Researcher: How does a binder grip a surface crowded with arginine and lysine, whose side chains are charged at the tip but greasy along the stem? The target is a DUF4258 domain-containing protein from Alphaproteobacteria, and the binder is a nanobody, numbered sequentially along its chain.

Target: MAFSMTRHARERTTARNIPPMIVEMIVEYGDSRECGAGARSYVLTGNSMRAIRKVAGKEIAKVIEPYRTQKAYVIENAGRIITAAFAYTH

Starting nanobody: QVQLVESGGGLVQAGGSLRLSCAASGSTFSAYDMGWYRQAPGKQRDFLAVIYTDGDTNYADSVKGRFTISRDNAKNTAYLQMNSLKVEDTAVYYCAALYEDGFDYDYWGQGTQVTVSS

In silico complex, binder last:
């Protein structure tokens, strides 16, 4: 498998920041689930991209697409962004 | 659950065309958005094109107008038609099956080499 969420793959990519506009899109359009201690995890889905195309347009959706592919996620607790990172590297 | 195999890569002269195929086996192909990506040596993997389950498409600016993504759900295959190829298009090309549930694992092929000579 070319991609892995192993320690070595994470070490190669974890220095990249996710721009605030992208964090906002993940929280606004993403699906969420509880992930412990009152925190929620947010990720983009196929349905997220459909909504972004309809509401924000295809040019915005094109910018977001690489973040979906890289499994960008946001962890939020009590209205505060705790983490915004990529789930895997490449 | 899903295995992807890219084919159709090879050596082509600048200005030429290639058609890449991404054959899927396993789970229901029609449930996935399908994407094409490329990676040149020493560079990060770049998004090229996506085709959604509803048939809509999107393209990176660098390939829009030259590349066309398509899918045939009856054959469980996605395609990338690449026209007007340039030397800078030289890379390993990967397809991906992007699951609707973003919390679940996506699937990737092993890649196929495309080399564009001047």
């Amino acid at each position: 498998m070319a991609f892995s969420m192993t320690r070595h793959a994470r070490e190669r990519t974890t220095a990249r920041n996710i721009p605030p506009m992208i964090v906002e899109m993940i929280v606004e359009y993403g699906d969420s689930r509880e992930c412990g201690a009152g925190a929620r995890s947010y990720v983009l889905t196929g349905n997220s991209m459909r909504a972004i195309r309809k509401v924000a347009g295809k040019e915005i959706a094109k910018v977001i697409e690489p973040y979906r592919t890289q499994k960008a996620y946001v962890i939020e607790n009590a209205g505060r962004i705790i983490t915004a990172a990529f789930a895997y590297t490449h | 659950q899903v295995q992807l195999v890219e084919s159709g890569g090879g050596l082509v002269q600048a200005g030429g065309s290639l058609r890449l195929s991404c054959a899927a086996s396993g789970s229901t192909f029609s449930a996935y958005d399908m994407g094409w990506y490329r990676q040149a040596p020493g560079k990060q993997r770049d998004f090229l094109a996506v085709i959604y389950t509803d048939g809509d498409t999107n393209y990176a600016d660098s390939v829009k107008g030259r590349f066309t993504i398509s899918r045939d759900n009856a054959k469980n295959t996605a395609y990338l038609q690449m026209n007007s190829l340039k030397v800078e298009d030289t890379a390993v090309y990967y397809c991906a099956a992007l699951y609707e549930d973003g919390f679940d694992y996506d699937y990737w092929g092993q890649g196929t080499q495309v080399t564009v000579s001047s």

Modeller: All structures and binding effects here are computational predictions, with no experimental measurements behind them. Each step mutates the parent, meaning the best binder so far.

Researcher: Would it bind better or worse after V50→F? This CDR2 valine rests against the target's helical residue E65.

Modeller: Far worse, by prediction, and no reliable binding pose emerges. The ring probably needs more room than the valine leaves. The starting design remains the parent.

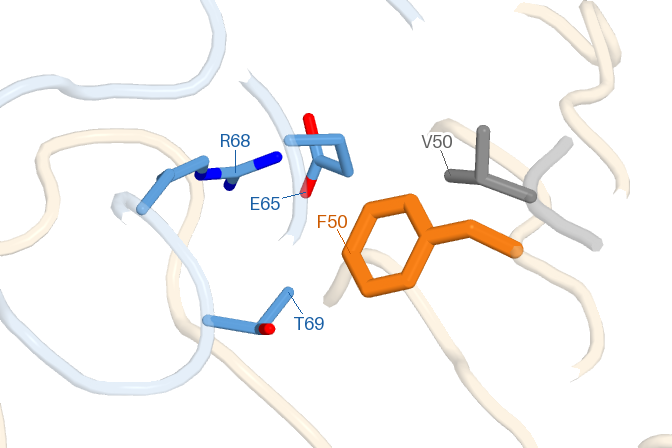
V50→F near target E65, R68 and T69, with the old side chain gray, the new one orange and target residues blue. In every panel, a dashed line is a polar contact in that particular model; the text goes by what most predictions agree on, which may be fewer bonds.

Researcher: Suppose I introduce Y52→R, L98→T and G102→Q. Y52 in CDR2 contacts target R53 and hydrogen-bonds to E65. In CDR3, L98 leans on target R68, and G102's backbone bonds to K71. What happens to binding?

Modeller: Predicted binding falls sharply, with no dependable pose, so the parent stays. An arginine beside target R53 could be repelled, but this step cannot separate the mutations.

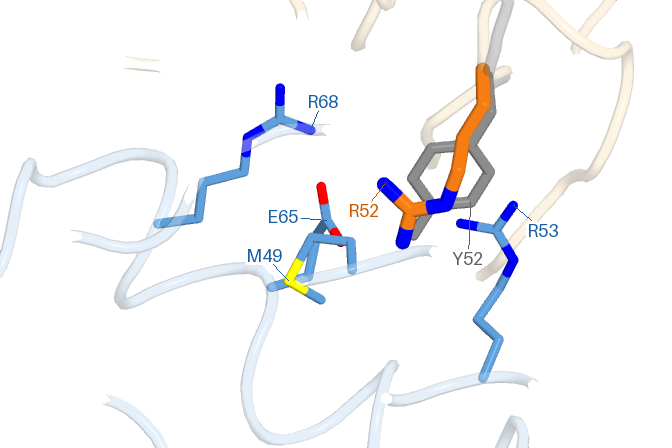
Y52→R, overlaid on the parent's pose, with target M49, R53, E65 and R68.

Researcher: D33 in CDR1 forms a salt bridge with target R68. Does the D33→E variant hold on more tightly?

Modeller: Seemingly not; its predicted grip loosens greatly, and it is dropped. The complex is too uncertain to inspect. The charge is unchanged, so the extra methylene may simply misplace the carboxylate.

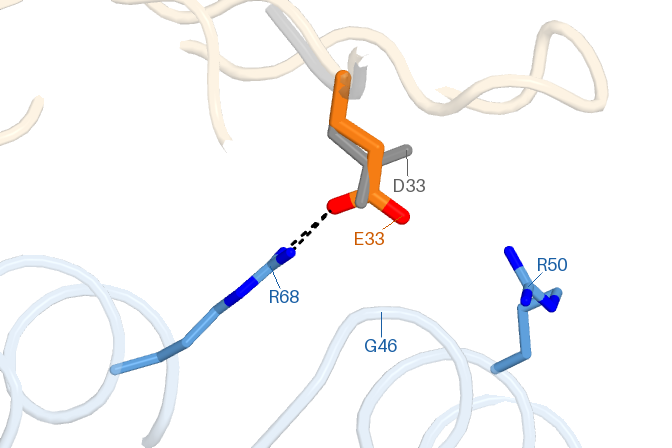
D33→E with target G46, R50 and R68.

Researcher: Explain what N58→D, G102→Q and F103→M do together. N58 in CDR2 bonds to the backbone of target K58 and touches K62. G102 bonds to target K71, while F103 covers the strand residues D31, S32, R33, S41 and V43.

Modeller: They severely impair predicted binding, leaving no credible pose, and none is kept. Losing an amide donor, a flexible glycine or a flat ring could each contribute.

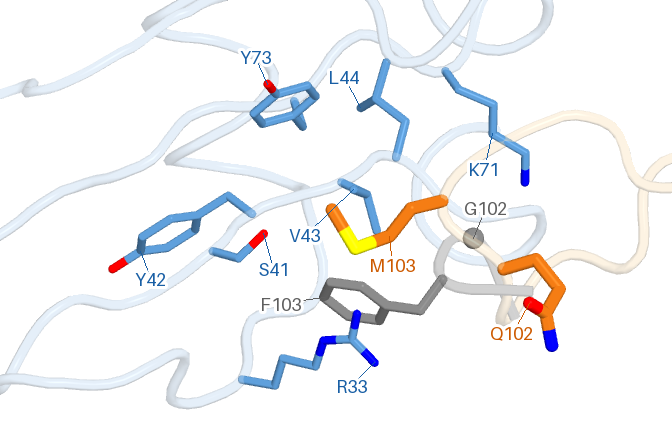
F103→M and G102→Q, overlaid on the parent's pose, with target residues including R33, S41, V43 and K71.

Researcher: Is D104→T likely to be harmful? This CDR3 aspartate bonds to target K71 through its backbone.

Modeller: No, it is predicted to be beneficial, and the variant becomes the parent. The backbone bond persists, while binder D54 loses its salt bridge to target R50. The contacts don't explain the gain.

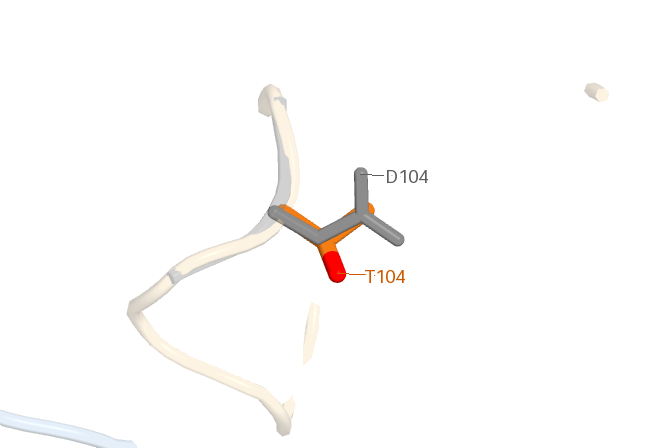
D104→T, with no target residue close enough to be drawn.

Researcher: If N58→L were the only difference from this parent, would binding remain the same? The asparagine bonds to target K58's backbone and touches K62.

Modeller: Yes, the predicted binding is about the same. Leucine gives up the hydrogen bond and nestles among target R53, K58, A61 and K62. Nonpolar contact with those stems and the alanine plausibly offsets the loss. The parent keeps N58.

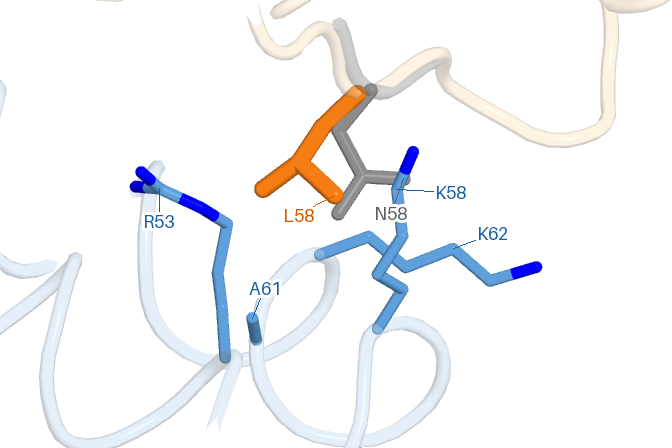
N58→L with target R53, K58, A61 and K62.

Researcher: Would binding be better or worse after G102→Y? The glycine's contact is its backbone bond to target K71.

Modeller: Worse, the prediction says, so glycine stays. Tyrosine reaches the target's strand patch at D31, S32, R33, S41 and V43, hydrogen-bonding to R33 and S41. Binder Y99 gains contacts with target G46 and K71, but position 102 loses its K71 bond, and binder E100 loses its packing against G46 and its bonds to N47. Accommodating the ring apparently rearranges the loop at a net cost.

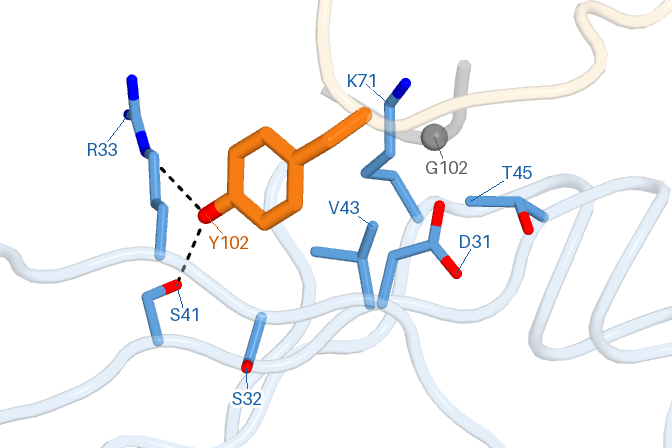
G102→Y with target residues including D31, R33, S41, V43 and K71.

Researcher: Next I combine N58→L, F103→W and D106→N. N58 contacts target K58 and K62, F103 covers the strand patch, and D106 in CDR3 pairs with target K71. What happens to binding?

Modeller: Computed binding increases, and all three enter the parent. L58 nestles as before, W103 extends the ring's coverage to target Y42, and N106 trades the salt bridge for a bond to target T69's backbone. Binder L98 also reaches T69. Since N58→L alone is neutral, the broader ring or the amide may be responsible, but neither is isolated.

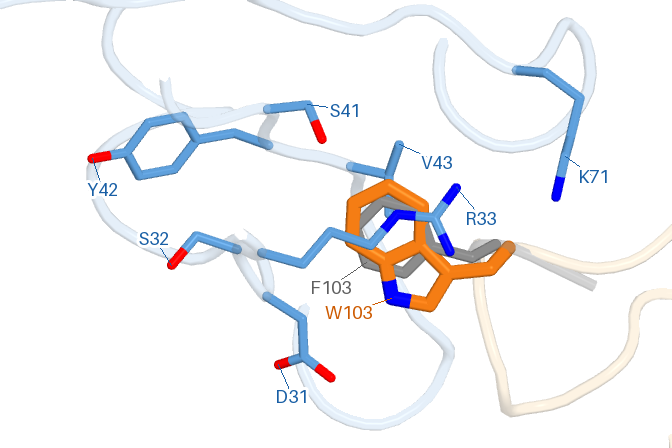
F103→W with target D31, S32, R33, S41, Y42, V43 and K71.

Researcher: Y99 in CDR3 bonds through its backbone to target R68. Does the Y99→P variant hold on more tightly?

Modeller: Seemingly yes; its predicted grip tightens, making it the parent. The R68 bond survives, presumably through the carbonyl, since proline has no backbone NH. Binder K64 gains a salt bridge to target E59, and N106 a bond to K71, while L98 leaves target T69 and W103 leaves D31. Proline may stiffen the loop in a shape suited to binding.

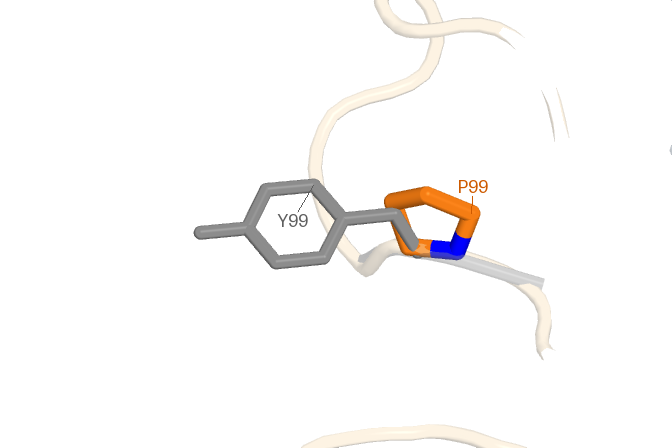
Y99→P, with no target residue near enough to show.

Researcher: Explain the effect of Y52→F, L58→Q and Y105→F. Y52 now lies against target M49, R53 and E65, still bonding to E65. L58 sits among target R53, K58, A61 and K62, and Y105 in CDR3 touches target Y88.

Modeller: Together they badly impair predicted binding and are discarded. No trustworthy pose remains. Phenylalanine cannot make the hydroxyl bond to E65, which is one possible cause, though the other mutations may matter too.

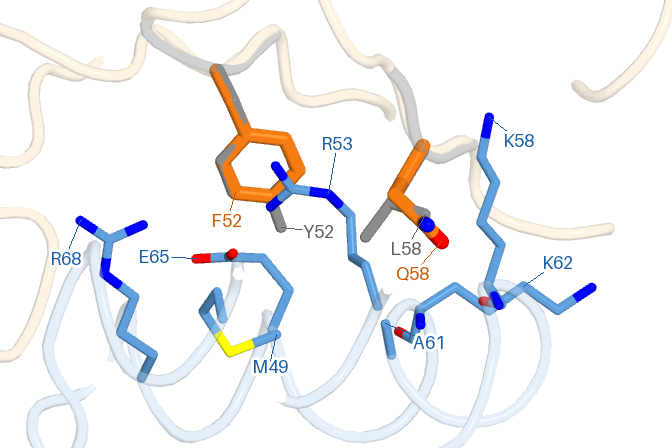
L58→Q and Y52→F, overlaid on the parent's pose, with target residues including R53, K58, K62 and E65.

Researcher: Are Y52→R, Y105→L and N106→Q likely to be harmful? Y52 contacts target M49, R53 and E65, and Y105 contacts Y88. N106 bonds to target K71, T69's backbone and, through its own backbone, Y88.

Modeller: Yes, the prediction is that they are very harmful, so the parent stands. The binder shifts, placing R52 near the like charge of target R68. L105 finds no lasting contact, and Q106 only grazes target Y88. Binder D33 loses its packing against R68, D54 its salt bridge to R53, and D56 its packing against R53. Repulsion and lost anchors may both contribute.

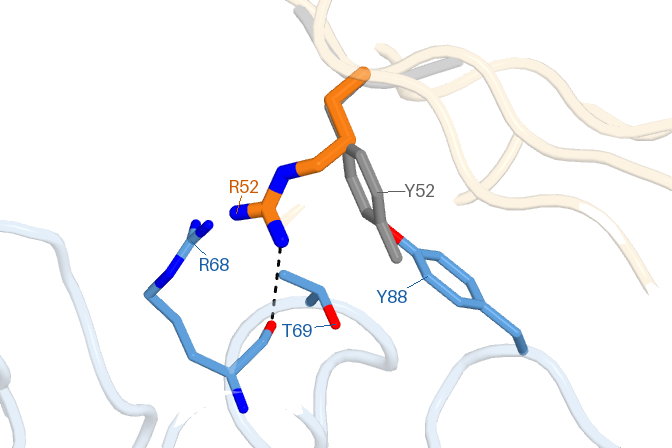
Y52→R, with the old binder laid onto the new pose, near target R68, T69 and Y88.

Researcher: If Y52→N were the only difference, replacing the ring that meets target M49, R53 and E65, would binding remain the same?

Modeller: No, it is expected to decrease greatly, and tyrosine stays. Asparagine merely brushes target R50 and R53. Binder T53 and E100 pick up R50, but the D54 and D56 salt bridges to target R53 and K58 disappear. The tyrosine probably both reaches E65 and supports the neighbouring acids, which would fit the other variants that replace it.

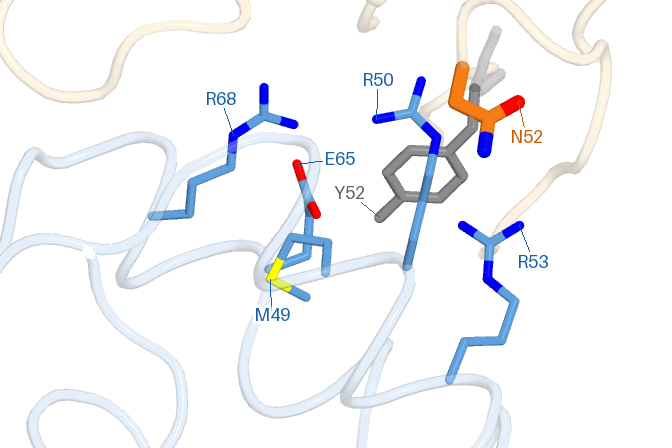
Y52→N with target M49, R50, R53, E65 and R68.

Researcher: Would binding be better or worse after Y59→F? This CDR2 tyrosine only skims target K62.

Modeller: Neither; the prediction is similar, and the parent is unchanged. Phenylalanine skims K62 too, and binder K64 moves near that like charge. This hydroxyl seems to contribute little.

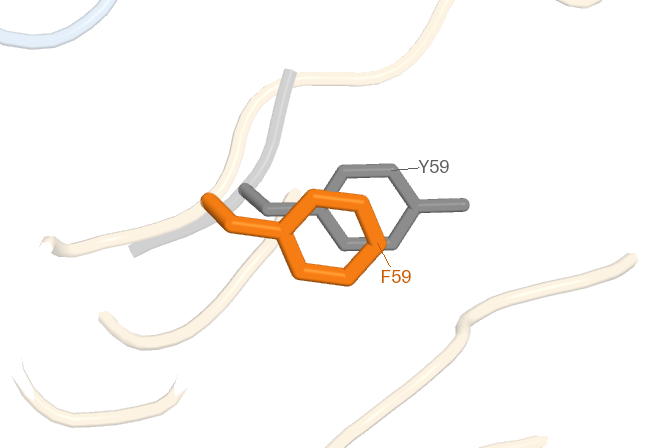
Y59→F, with no target residue within drawing range.

Researcher: What happens if I introduce L98→T alone, where leucine leans on target R68?

Modeller: Predicted binding stays put, and the parent keeps leucine. Threonine still touches R68. Binder E100 gains a salt bridge to target R50 and W103 regains D31, while binder D33, F47 and K64 lose contacts with target R68, E65 and E59, respectively. These exchanges may cancel. This also casts doubt on L98→T as the cause of the second step's loss, although that parent differs.

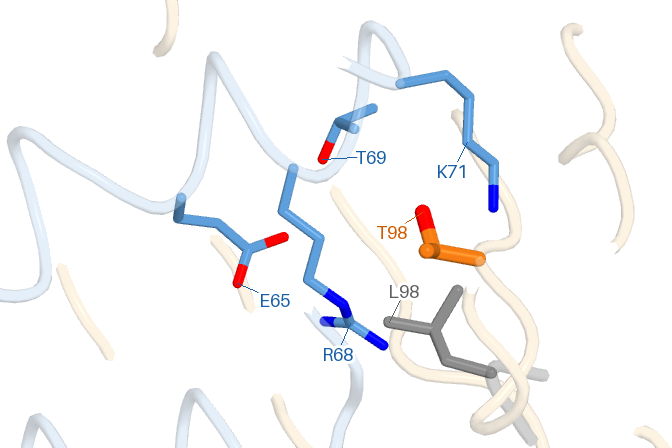
L98→T with target E65, R68, T69 and K71.

Researcher: Does a variant with D33→T, L58→D and Y59→T hold on more tightly? D33 pairs with target R68, L58 lies among R53, K58, A61 and K62, and Y59 skims K62.

Modeller: Seemingly not; its modelled grip is far looser, with no convincing pose, and it is set aside. Threonine cannot form the R68 salt bridge, and aspartate may suit the nonpolar stems poorly despite the positive charges nearby. Neither explanation is tested separately.

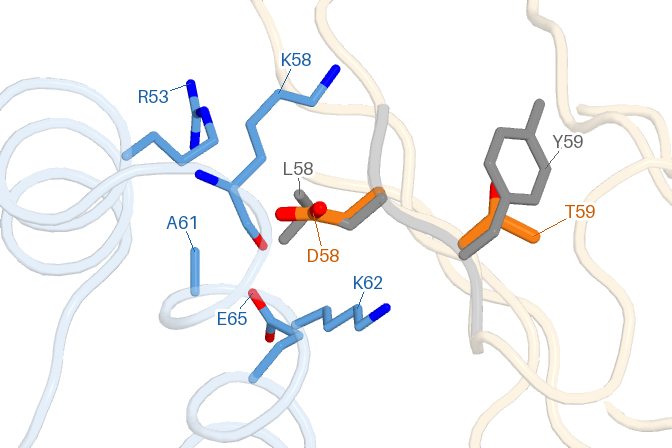
L58→D and Y59→T, overlaid on the parent's pose, with target R53, K58, A61, K62 and E65.

Researcher: Explain what D56→S, T104→N and N106→K do. D56 in CDR2 forms salt bridges with target R53 and K58. T104's backbone bonds to target K71, and N106 bonds to T69, K71 and Y88.

Modeller: They strongly impair predicted binding and are not carried forward. S56 manages a hydrogen bond to target R53, N104 scarcely reaches K71 and Y88, and K106 keeps T69 and Y88 but loses K71. Binder G102 also loses its K71 bond, although W103 gains one. Removing an acid and adding a base probably suits this positive surface badly, but the blame cannot be divided.

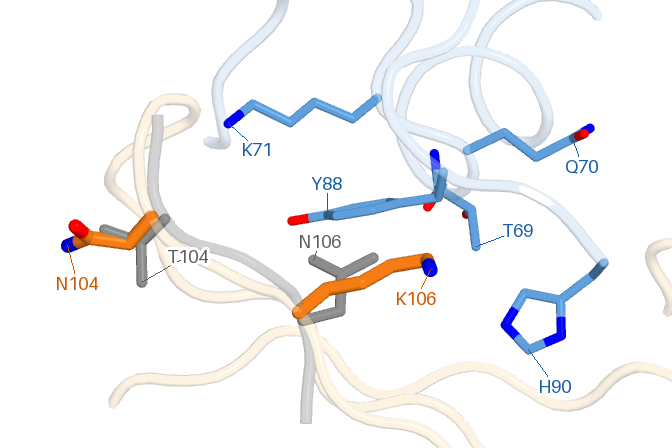
N106→K and T104→N with target T69, Q70, K71, Y88 and H90.

Researcher: Is T104→R likely to be harmful, given the threonine's backbone bond to target K71?

Modeller: No, it is predicted to be about neutral, and threonine stays. Arginine preserves the bond. Its side chain probably points away from the target, which would explain why the charge is tolerated.

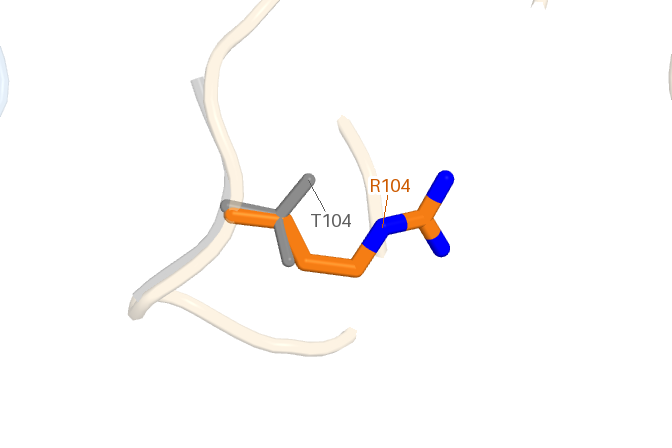
T104→R, with no target residue close enough to appear.

Researcher: Which design comes out best, and what does this target want?

Modeller: The best carries N58→L, Y99→P, F103→W, D104→T and D106→N. It is predicted to bind far better than the start, with a confidently modelled interface.

Final nanobody: QVQLVESGGGLVQAGGSLRLSCAASGSTFSAYDMGWYRQAPGKQRDFLAVIYTDGDTLYADSVKGRFTISRDNAKNTAYLQMNSLKVEDTAVYYCAALPEDGWTYNYWGQGTQVTVSS

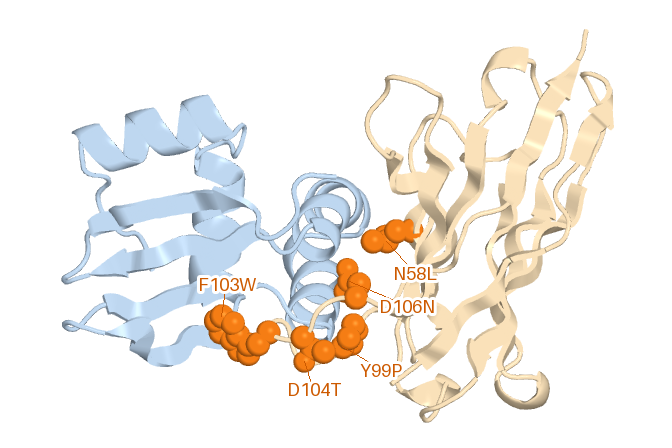
The final complex, with the target pale blue, the binder pale orange and the side chains that differ from the start as orange spheres.

Modeller: Along the target's helices, the predictions favor a short acid at binder position 33 for R68, a compact residue at 50, and tyrosine at 52 for E65. The best design also keeps binder D54 and D56 facing R53 and K58, with framework Y37, F47 and W108 against the stretch from E65 to T69. Position 58 accepts leucine or asparagine.

In CDR3, the predictions favor proline at 99, glycine at 102, and threonine or arginine over aspartate at 104, all bonding through the backbone. Binder E100 holds target G46 and N47. Tryptophan at 103 over the strands and asparagine at 106 beside T69 and K71 are supported only as part of a combination.

They argue against enlarging 50 or 102, lengthening D33 and replacing Y52. Less certainly, they disfavor aspartate at 58 and positive side chains aimed at the target's arginines and lysines.